User: A phenylalanine sits among acidic residues on a helix of my target, a bacterial type II toxin-antitoxin system toxin of the RelE/ParE family. What does a nanobody need to fit this site?

Target: MSLRLRITRRAAAQIETAAAWWMQHRPLAPHAFTDDLEAAFDLLLRQPGAGTPIANVPLVGVRRLNLGRIRYYLYYRAQQKELVVLALWHTSRRGLPPL

Starting nanobody: QVQLQESGGGLVQPGGSLRLSCAASGFTSDDISRYWVRQAPEKGLEWVSTIMFQIGHPYYKDSVKGRFTVSRDNAKNTLYLQMNSLKPEDAAQYYCAKKRGGFLGGLGLKEKNLYRGQGTQVTVSS

This is the structural model for those sequences.
């Protein structure tokens, strides 16, 4: 059984904002953002435990994966048959995204 | 796996327009994204655009931004590439592509991690 990818409305908006920023400020690597993000989704669908557990948040089972080349954290949780993407957050920002 | 069929190519003068289609069949519920890539003679694959289905916002190579538009018809399971203001440098075989599942897919558009159709030829000449 494989997990099904679901992206919350909040996470989708964050991804759109990050992609727009990337295209404007990283023109020499125009596809790196989407390539790395898709690779992360593929990894987590196979290995949902790959990220680091996040404590002290209201949701249970939240983890994050460091997307180092593009400098984002991807926040997610696996529940039942879904991998739920909760947030995309630039690594330079302080604190946690809204979850 | 998804089977992809490109169509809509042809001969056009500089400044002209073409609309490419990509019909998909053999789908899965795990479809994440789709790519338009192109290949000119004796060159490698060049990324043109990406759409992530759950996000809906397409991303474009800088040189085609403002001239090319991706759209989708969910009822027909068909992706479109509207190409306006075509230039000679846009001439190429155009492919609709999907990345294979794989942890190390990386940046390689010609590597074993792409599925694509037979392509459709776009020729731009005066």
């Amino acid at each position: 059984m494989s997990l099904r990818l679901r992206i919350t409305r909040r996470a989708a908006a964050q991804i759109e904002t990050a992609a727009a920023w990337w295209m404007q400020h990283r023109p020499l690597a125009p596809h790196a953002f989407t390539d790395d993000l898709e690779a992360a989704f593929d990894l987590l669908l196979r290995q949902p435990g790959a990220g680091t557990p996040i404590a002290n948040v209201p949701l249970v089972g939240v983890r994050r994966l460091n997307l180092g080349r593009i400098r984002y954290y991807l926040y997610y949780r696996a529940q039942q048959k879904e991998l739920v993407v909760l947030a995309l957050w630039h690594t330079s920002r302080r604190g946690l995204p809204p979850l | 796996q998804v089977q992809l069929q490109e169509s809509g190519g042809g001969l056009v003068q500089p400044g002209g327009s073409l609309r490419l289609s990509c019909a998909a069949s053999g789908f899965t519920s795990d479809d994440i994204s789709r790519y338009w890539v192109r290949q000119a003679p004796e060159k490698g694959l060049e990324w043109v655009s990406t759409i992530m289905f759950q996000i809906g916002h397409p991303y474009y190579k800088d040189s085609v931004k403002g001239r090319f538009t991706v759209s989708r018809d969910n009822a027909k399971n068909t992706l479109y590439l509207q190409m306006n203001s075509l230039k000679p440098e846009d001439a190429a075989q155009y492919y609709c592509a999907k990345k294979r599942g794989g942890f190390l897919g990386g940046l390689g558009l010609k590597e074993k991690n792409l599925y694509r159709g037979q392509g459709t030829q776009v020729t731009v000449s005066s």

Expert: All structures and binding effects here are computed, not measured. With each chain numbered sequentially, that residue is target Phe41, which meets binder Ile32 and Met52. Nearby, target Glu38 and Asp35 offer polar contacts.

User: The first variant pairs Met52Leu in CDR2 with Lys99Gly in CDR3. Met52 rests on target Leu37 and Phe41, while Lys99 forms a salt bridge with target Asp35 and touches Glu38. What happens?

Expert: It ranks about level with the start, which remains the current lead. The nanobody adopts a different pose, with Leu52 against target Glu16 and Gly99 lacking a steady partner, so this says little about the original contacts.

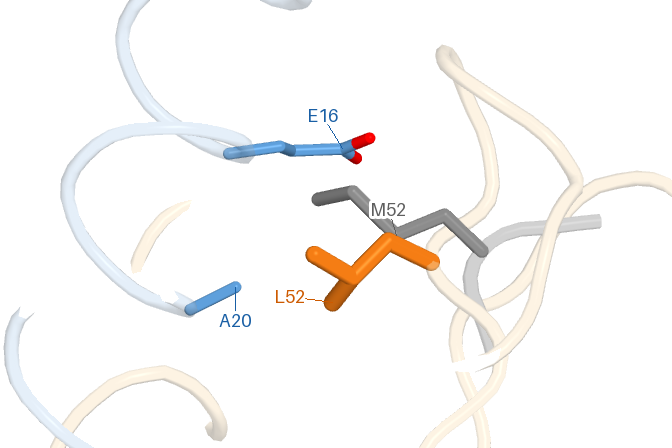
Met52Leu near target Glu16 and Ala20, with the old binder overlaid on the new pose (old side chain gray, new orange, target blue). Throughout, dashed lines are the polar contacts of just the one model drawn; the text counts only contacts that most of the models share.

User: Binder Gln54 hydrogen-bonds to the backbone of target Leu5 and Ile7. What about Gln54Arg?

Expert: That is predicted to impair binding, and no reliable pose emerges. Arginine may be too long to fit beside this strand.

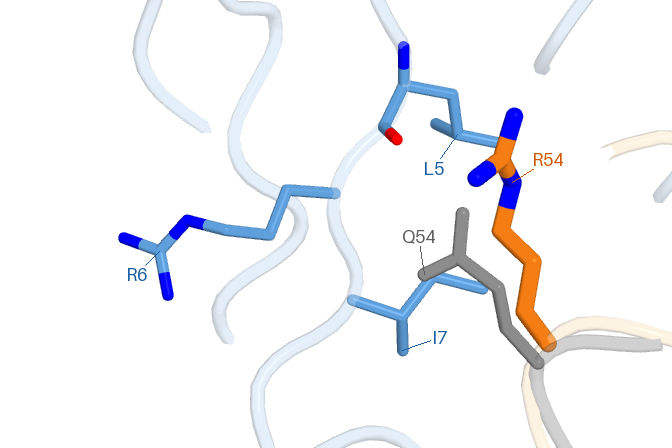
Gln54Arg overlaid on the earlier pose, beside target Leu5, Arg6 and Ile7.

User: And Ser33Asn in CDR1, where serine hydrogen-bonds to target Glu38?

Expert: It ranks lower. Its placement is uncertain, but a larger side chain plausibly crowds the helix.

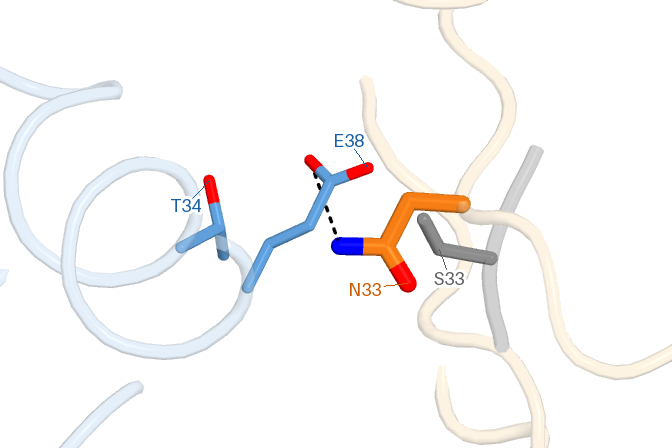
Ser33Asn with target Thr34 and Glu38.

User: Suppose Lys99Asn comes with Phe103Tyr, changing the CDR3 partners of target Asp35 and Leu43.

Expert: The pair is expected to hurt, and the complex is too uncertain to read. Asparagine cannot form a salt bridge, and tyrosine adds a polar hydroxyl at a nonpolar contact. Either could be responsible.

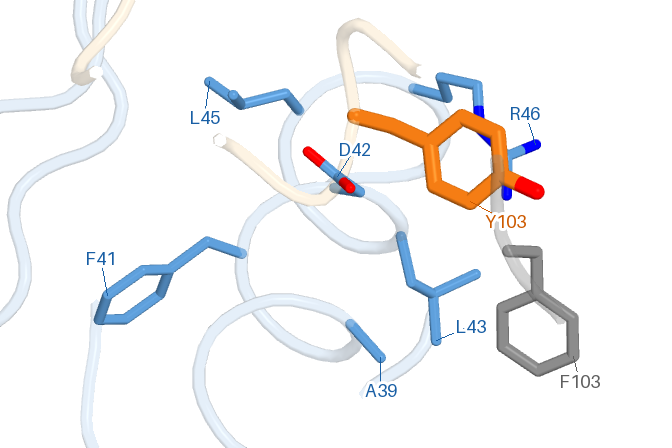
Phe103Tyr overlaid on the earlier pose, near target Asp42, Leu43 and Arg46.

User: Ile55 in CDR2 lies against target Ile15 and Glu16. How does Ile55Arg fare?

Expert: It ranks lower, with no dependable pose. Although Glu16 offers an opposite charge, this spot probably suits a compact nonpolar side chain.

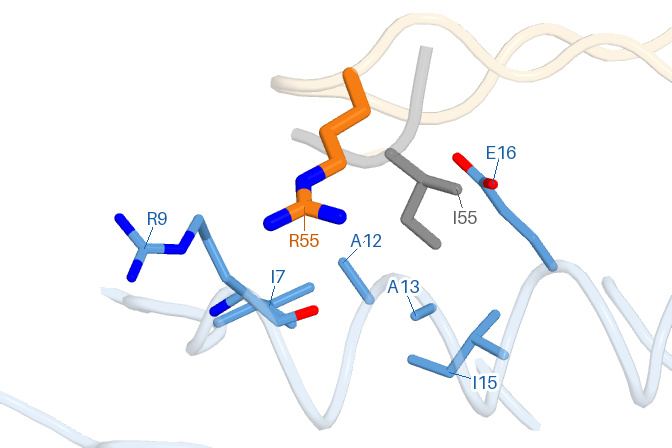
Ile55Arg overlaid on the earlier pose, near target Ala12, Ile15 and Glu16.

User: Gly102 in CDR3 only grazes target Asp42 and Arg46. What does Gly102His do?

Expert: Predicted binding is essentially unchanged, so it is not kept. Histidine hydrogen-bonds to both residues, and binder Leu104 reaches target Leu43. The new bonds may only repay the cost of displacing water.

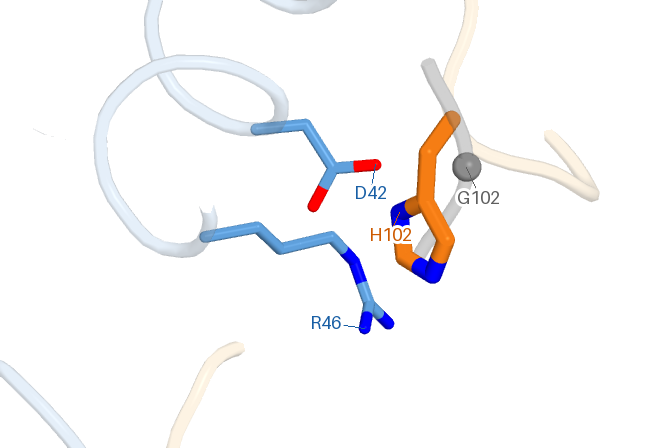
Gly102His with target Asp42 and Arg46.

User: What about Asp30Pro in CDR1, where aspartate brushes target Leu3 and Arg4?

Expert: The ranking hardly moves, and the current lead stays. Proline skims Leu3, while binder Gln54 loses its hydrogen bond to target Ile7, suggesting that bond is dispensable.

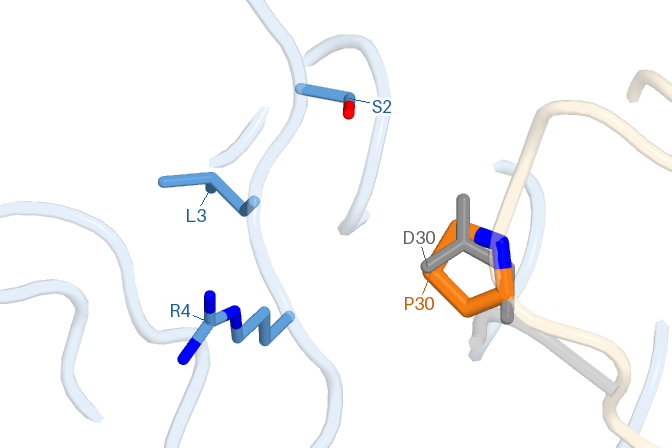
Asp30Pro with target Ser2, Leu3 and Arg4.

User: Tyr59 in CDR2 covers target Ala19, Met23 and Thr34. Does Tyr59Ile matter?

Expert: It is expected to make little difference, so tyrosine stays. Isoleucine covers the same residues, so nonpolar bulk seems sufficient here.

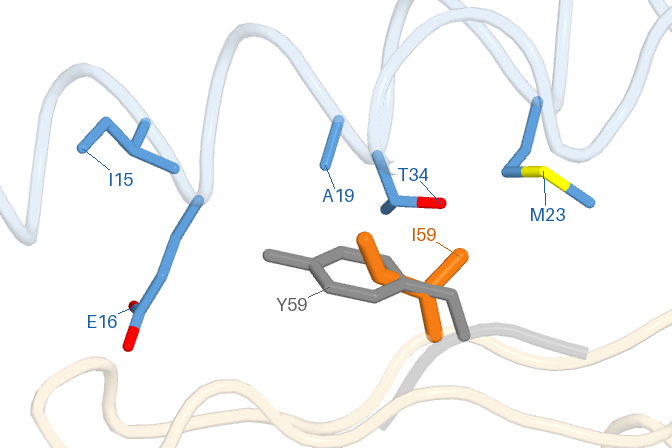
Tyr59Ile with target Ala19, Met23 and Thr34.

User: And Gly102Asp, at the glycine bordering target Asp42 and Arg46?

Expert: It ranks about the same and is set aside. Aspartate finds no lasting contact and probably faces solvent.

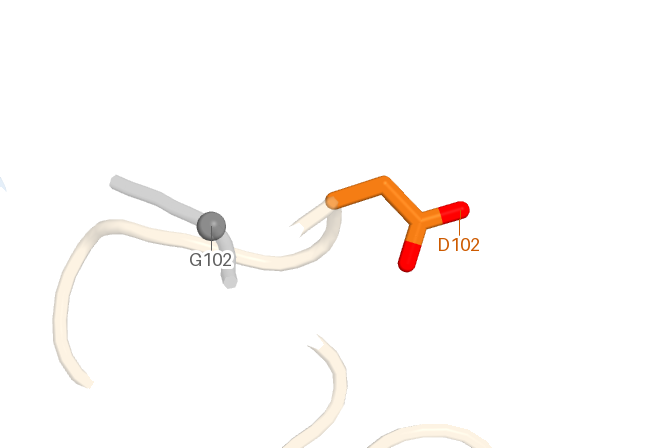
Gly102Asp with the old binder overlaid on the new pose and no target residue close enough to draw.

User: What if Ile55Pro accompanies Phe103Tyr? The isoleucine meets target Ile15 and Glu16, and the phenylalanine meets target Leu43.

Expert: Together they are predicted to impair binding, and the pose is unresolved. Proline could distort CDR2, but Phe103Tyr has not appeared alone, so the blame cannot be divided.

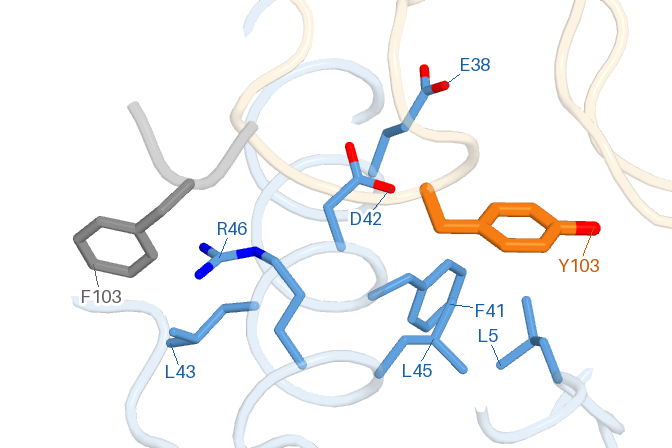
Phe103Tyr overlaid on the earlier pose, near target Phe41, Asp42 and Leu43.

User: Consider Ile32Phe with Leu107Arg. Ile32 in CDR1 contacts target Glu38 and Phe41, while Leu107 in CDR3 has no steady partner.

Expert: This variant ranks higher and becomes the current lead. Phe32 holds no steady contact, and Arg107 only brushes target Asp35 and Arg69. Elsewhere, the backbone of binder Ser33 bonds to target Glu38, binder Phe53 replaces Met52 against target Phe41, and binder Phe103 reaches target Ala39. The benefit may come from this resettling, and neither mutation can be credited alone.

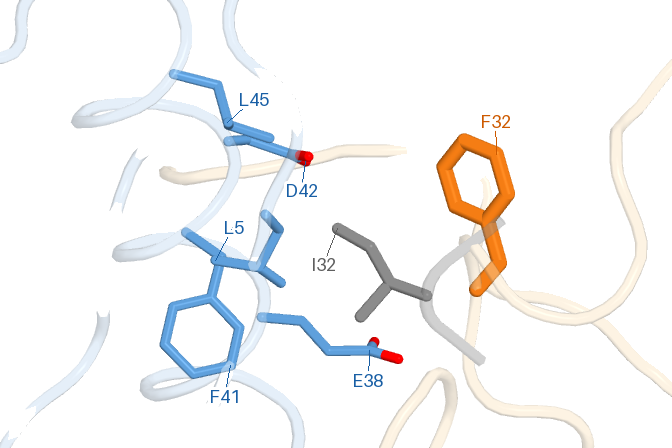
Ile32Phe with target Glu38, Phe41 and Leu45.

User: In that design, binder Gln54 bonds to the backbone of target Leu5, and binder His57 leans on target Glu16. What about Gln54Ile with His57Val?

Expert: They are expected to hurt. No trustworthy pose shows why, though side chains that branch close to the backbone might strain CDR2.

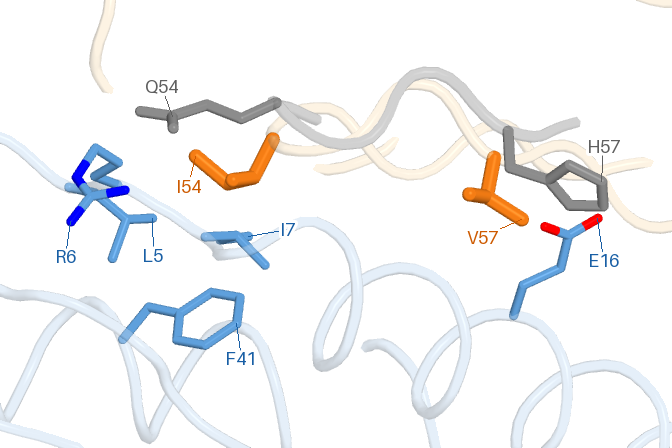
Gln54Ile and His57Val with target Leu5, Ile7 and Glu16.

User: And His57Tyr alone, at that same contact with target Glu16?

Expert: It is predicted to improve binding and joins the current lead. Tyrosine spans target Glu16 and Ala19, and binder Phe32 settles onto target Leu37, Glu38 and Phe41. The recently gained contacts of binder Phe53 and Phe103 disappear, as does the bond from binder Gln54 to target Leu5. A larger ring probably covers the helix better, outweighing those losses.

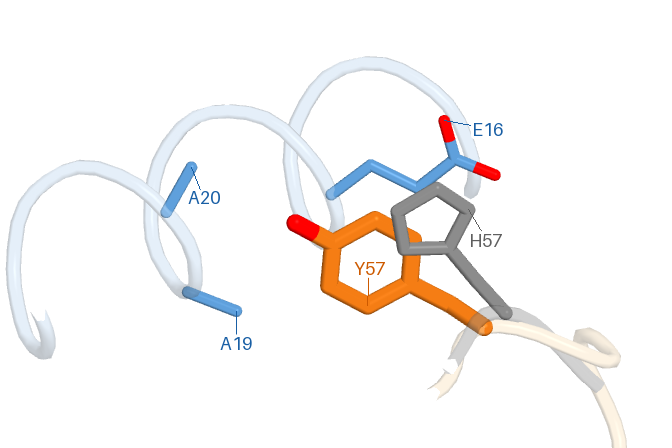
His57Tyr with target Glu16, Ala19 and Ala20.

User: How about Ser33Ala with Lys112Ser? Ser33 now only skims target Thr34 and Glu38, and Lys112 in CDR3 has no stable contact.

Expert: The pair is expected to help, and both are carried forward. Ala33 skims the same residues and Ser112 stays unengaged, while binder Ile55 and Tyr59 lose their packing against target Ile7 and Thr34, respectively. These contacts do not explain the gain.

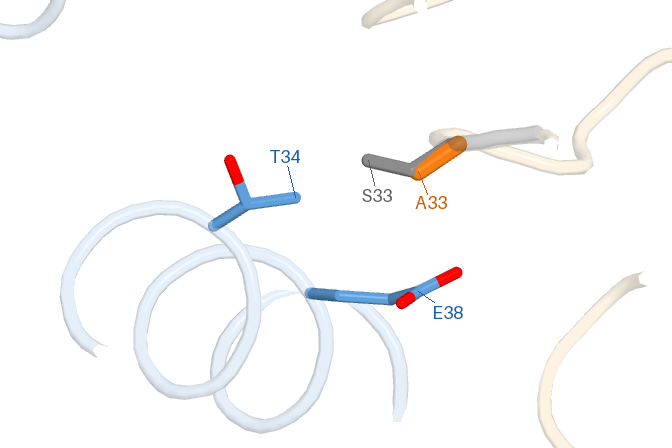
Ser33Ala with target Thr34 and Glu38.

User: Binder Phe32 now sits against target Thr34, Leu37, Glu38 and Phe41, and the backbone of binder Gly102 bonds to target Asp42. What follows from Phe32Ile with Gly102Asn?

Expert: The variant ranks far lower. Ile32 touches target Leu5 and Phe41, and Asn102 scarcely reaches Asp42. CDR2 shifts too, gaining contacts with target Leu5 and Leu37 but giving up others at Ala12, Ile15 and Ala19. Losing the ring's broad coverage, the backbone bond or both could account for the drop.

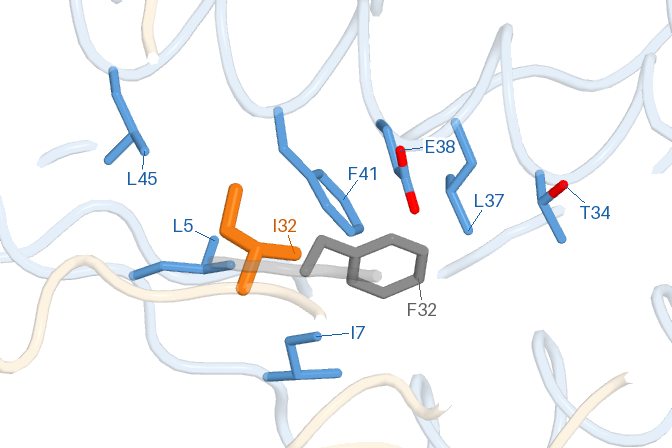
Phe32Ile with target Leu5, Leu37, Glu38 and Phe41.

User: Binder Ile55 now nestles against target Ala12, Ile15 and Glu16. What does Ile55Leu do?

Expert: It is predicted to impair binding severely, leaving no credible pose. Leucine is similarly nonpolar but branches farther out. Together with the arginine and proline variants, this suggests that isoleucine's particular shape matters.

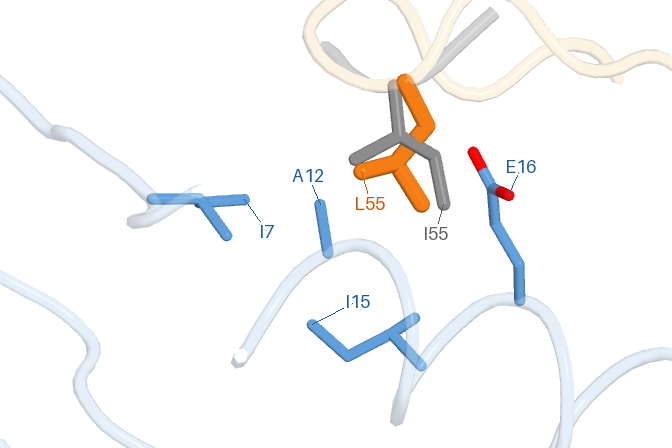
Ile55Leu with target Ile7, Ala12, Ile15 and Glu16.

User: And Lys99Asp, where lysine still pairs with target Asp35 and touches Glu38?

Expert: That is expected to hurt greatly. The nanobody cannot be placed reliably, but the likely cause is a salt bridge exchanged for repulsion between carboxylates.

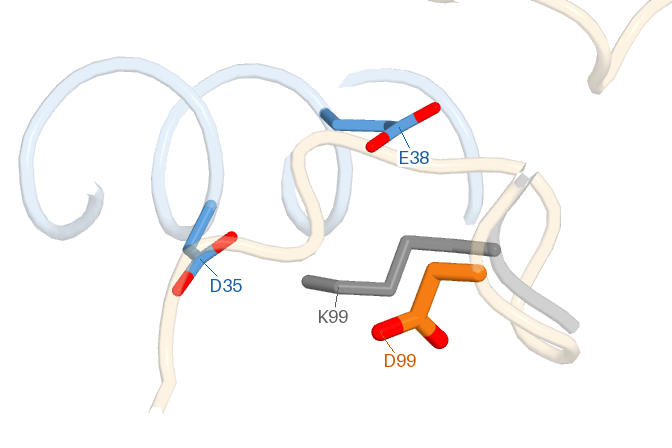
Lys99Asp overlaid on the earlier pose, beside target Asp35 and Glu38.

User: Binder Asp30 lightly contacts target Leu3, Arg4 and Leu5. How does Asp30Gly compare?

Expert: It ranks higher and becomes the current lead. Gly30 lies loosely by target Asp42 and Leu45. The backbone of binder Phe32 bonds to target Glu38, binder Met52 reaches target Phe33, and binder Ile55 trades target Glu16 for Ile7. Proline also removed the charge, without benefit in the starting design, so glycine's flexibility may be what lets CDR1 settle.

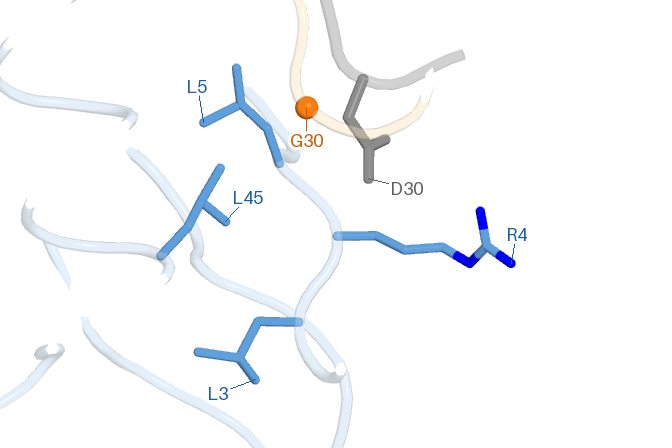
Asp30Gly with target Leu3, Arg4, Leu5 and Leu45.

User: What about Ser29Pro with Lys99Asp? Ser29 in CDR1 grazes target Leu3 and Arg4, and Lys99 retains its bridge to target Asp35.

Expert: This ranks far lower, with no convincing pose. The charge reversal was very unfavorable alone and could explain the result, leaving proline's effect unknown.

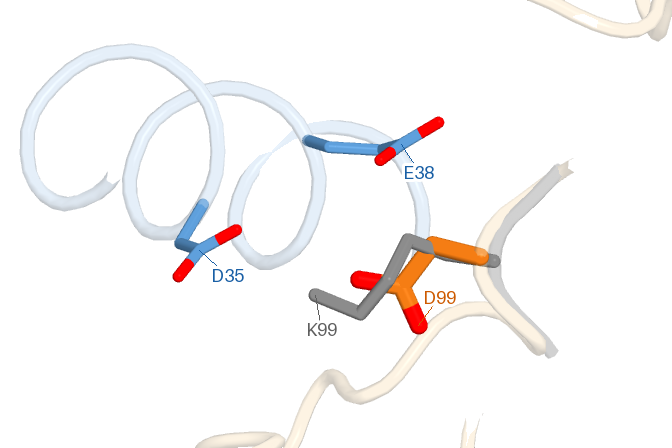
Lys99Asp from this paired variant, overlaid on the earlier pose near target Asp35 and Glu38.

User: Which design comes out best overall?

Expert: The one carrying Asp30Gly, Ile32Phe, Ser33Ala, His57Tyr, Leu107Arg and Lys112Ser. It ranks far higher than the start, and its interface is predicted with confidence.

Its sequence: QVQLQESGGGLVQPGGSLRLSCAASGFTSGDFARYWVRQAPEKGLEWVSTIMFQIGYPYYKDSVKGRFTVSRDNAKNTLYLQMNSLKPEDAAQYYCAKKRGGFLGGRGLKESNLYRGQGTQVTVSS

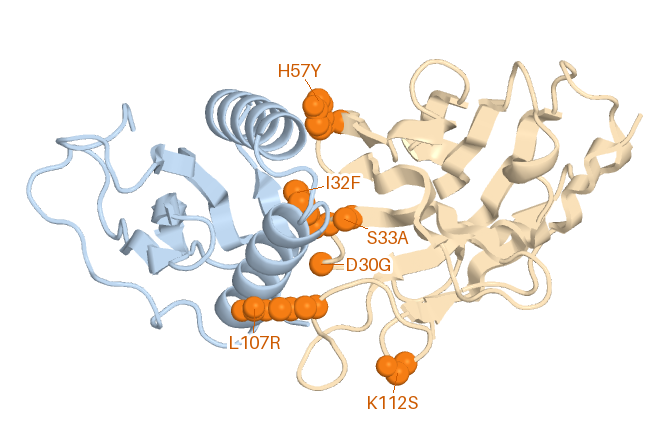
The final complex, with the target pale blue, the binder pale orange and side chains that differ from the start as orange spheres.

User: So what does this target want from a binder?

Expert: The predictions favor closely fitted nonpolar side chains along its helices. Binder Phe32 covers target Ile7, Leu37, Glu38 and Phe41. In CDR2, Met52 meets target Ile15, Ala19 and Phe33, Ile55 fits against target Ile7, Ala12 and Ile15, and Tyr57 lays its ring over target Glu16 and Ala19. Binder position 59, over target Met23, accepts tyrosine or isoleucine.

At the acidic patch, they favor a positive Lys99 opposite target Asp35, plus hydrogen bonds from the binder's backbone: positions 32 and 33 to target Glu38, and Gly108 to Asp35. A flexible residue at binder position 30 and a small one at 33 appear to suit that arrangement.

In the binder, the predictions argue against a negative charge at 99, asparagine at 33, arginine at 54, and replacing Ile55, even with a residue as similar as leucine.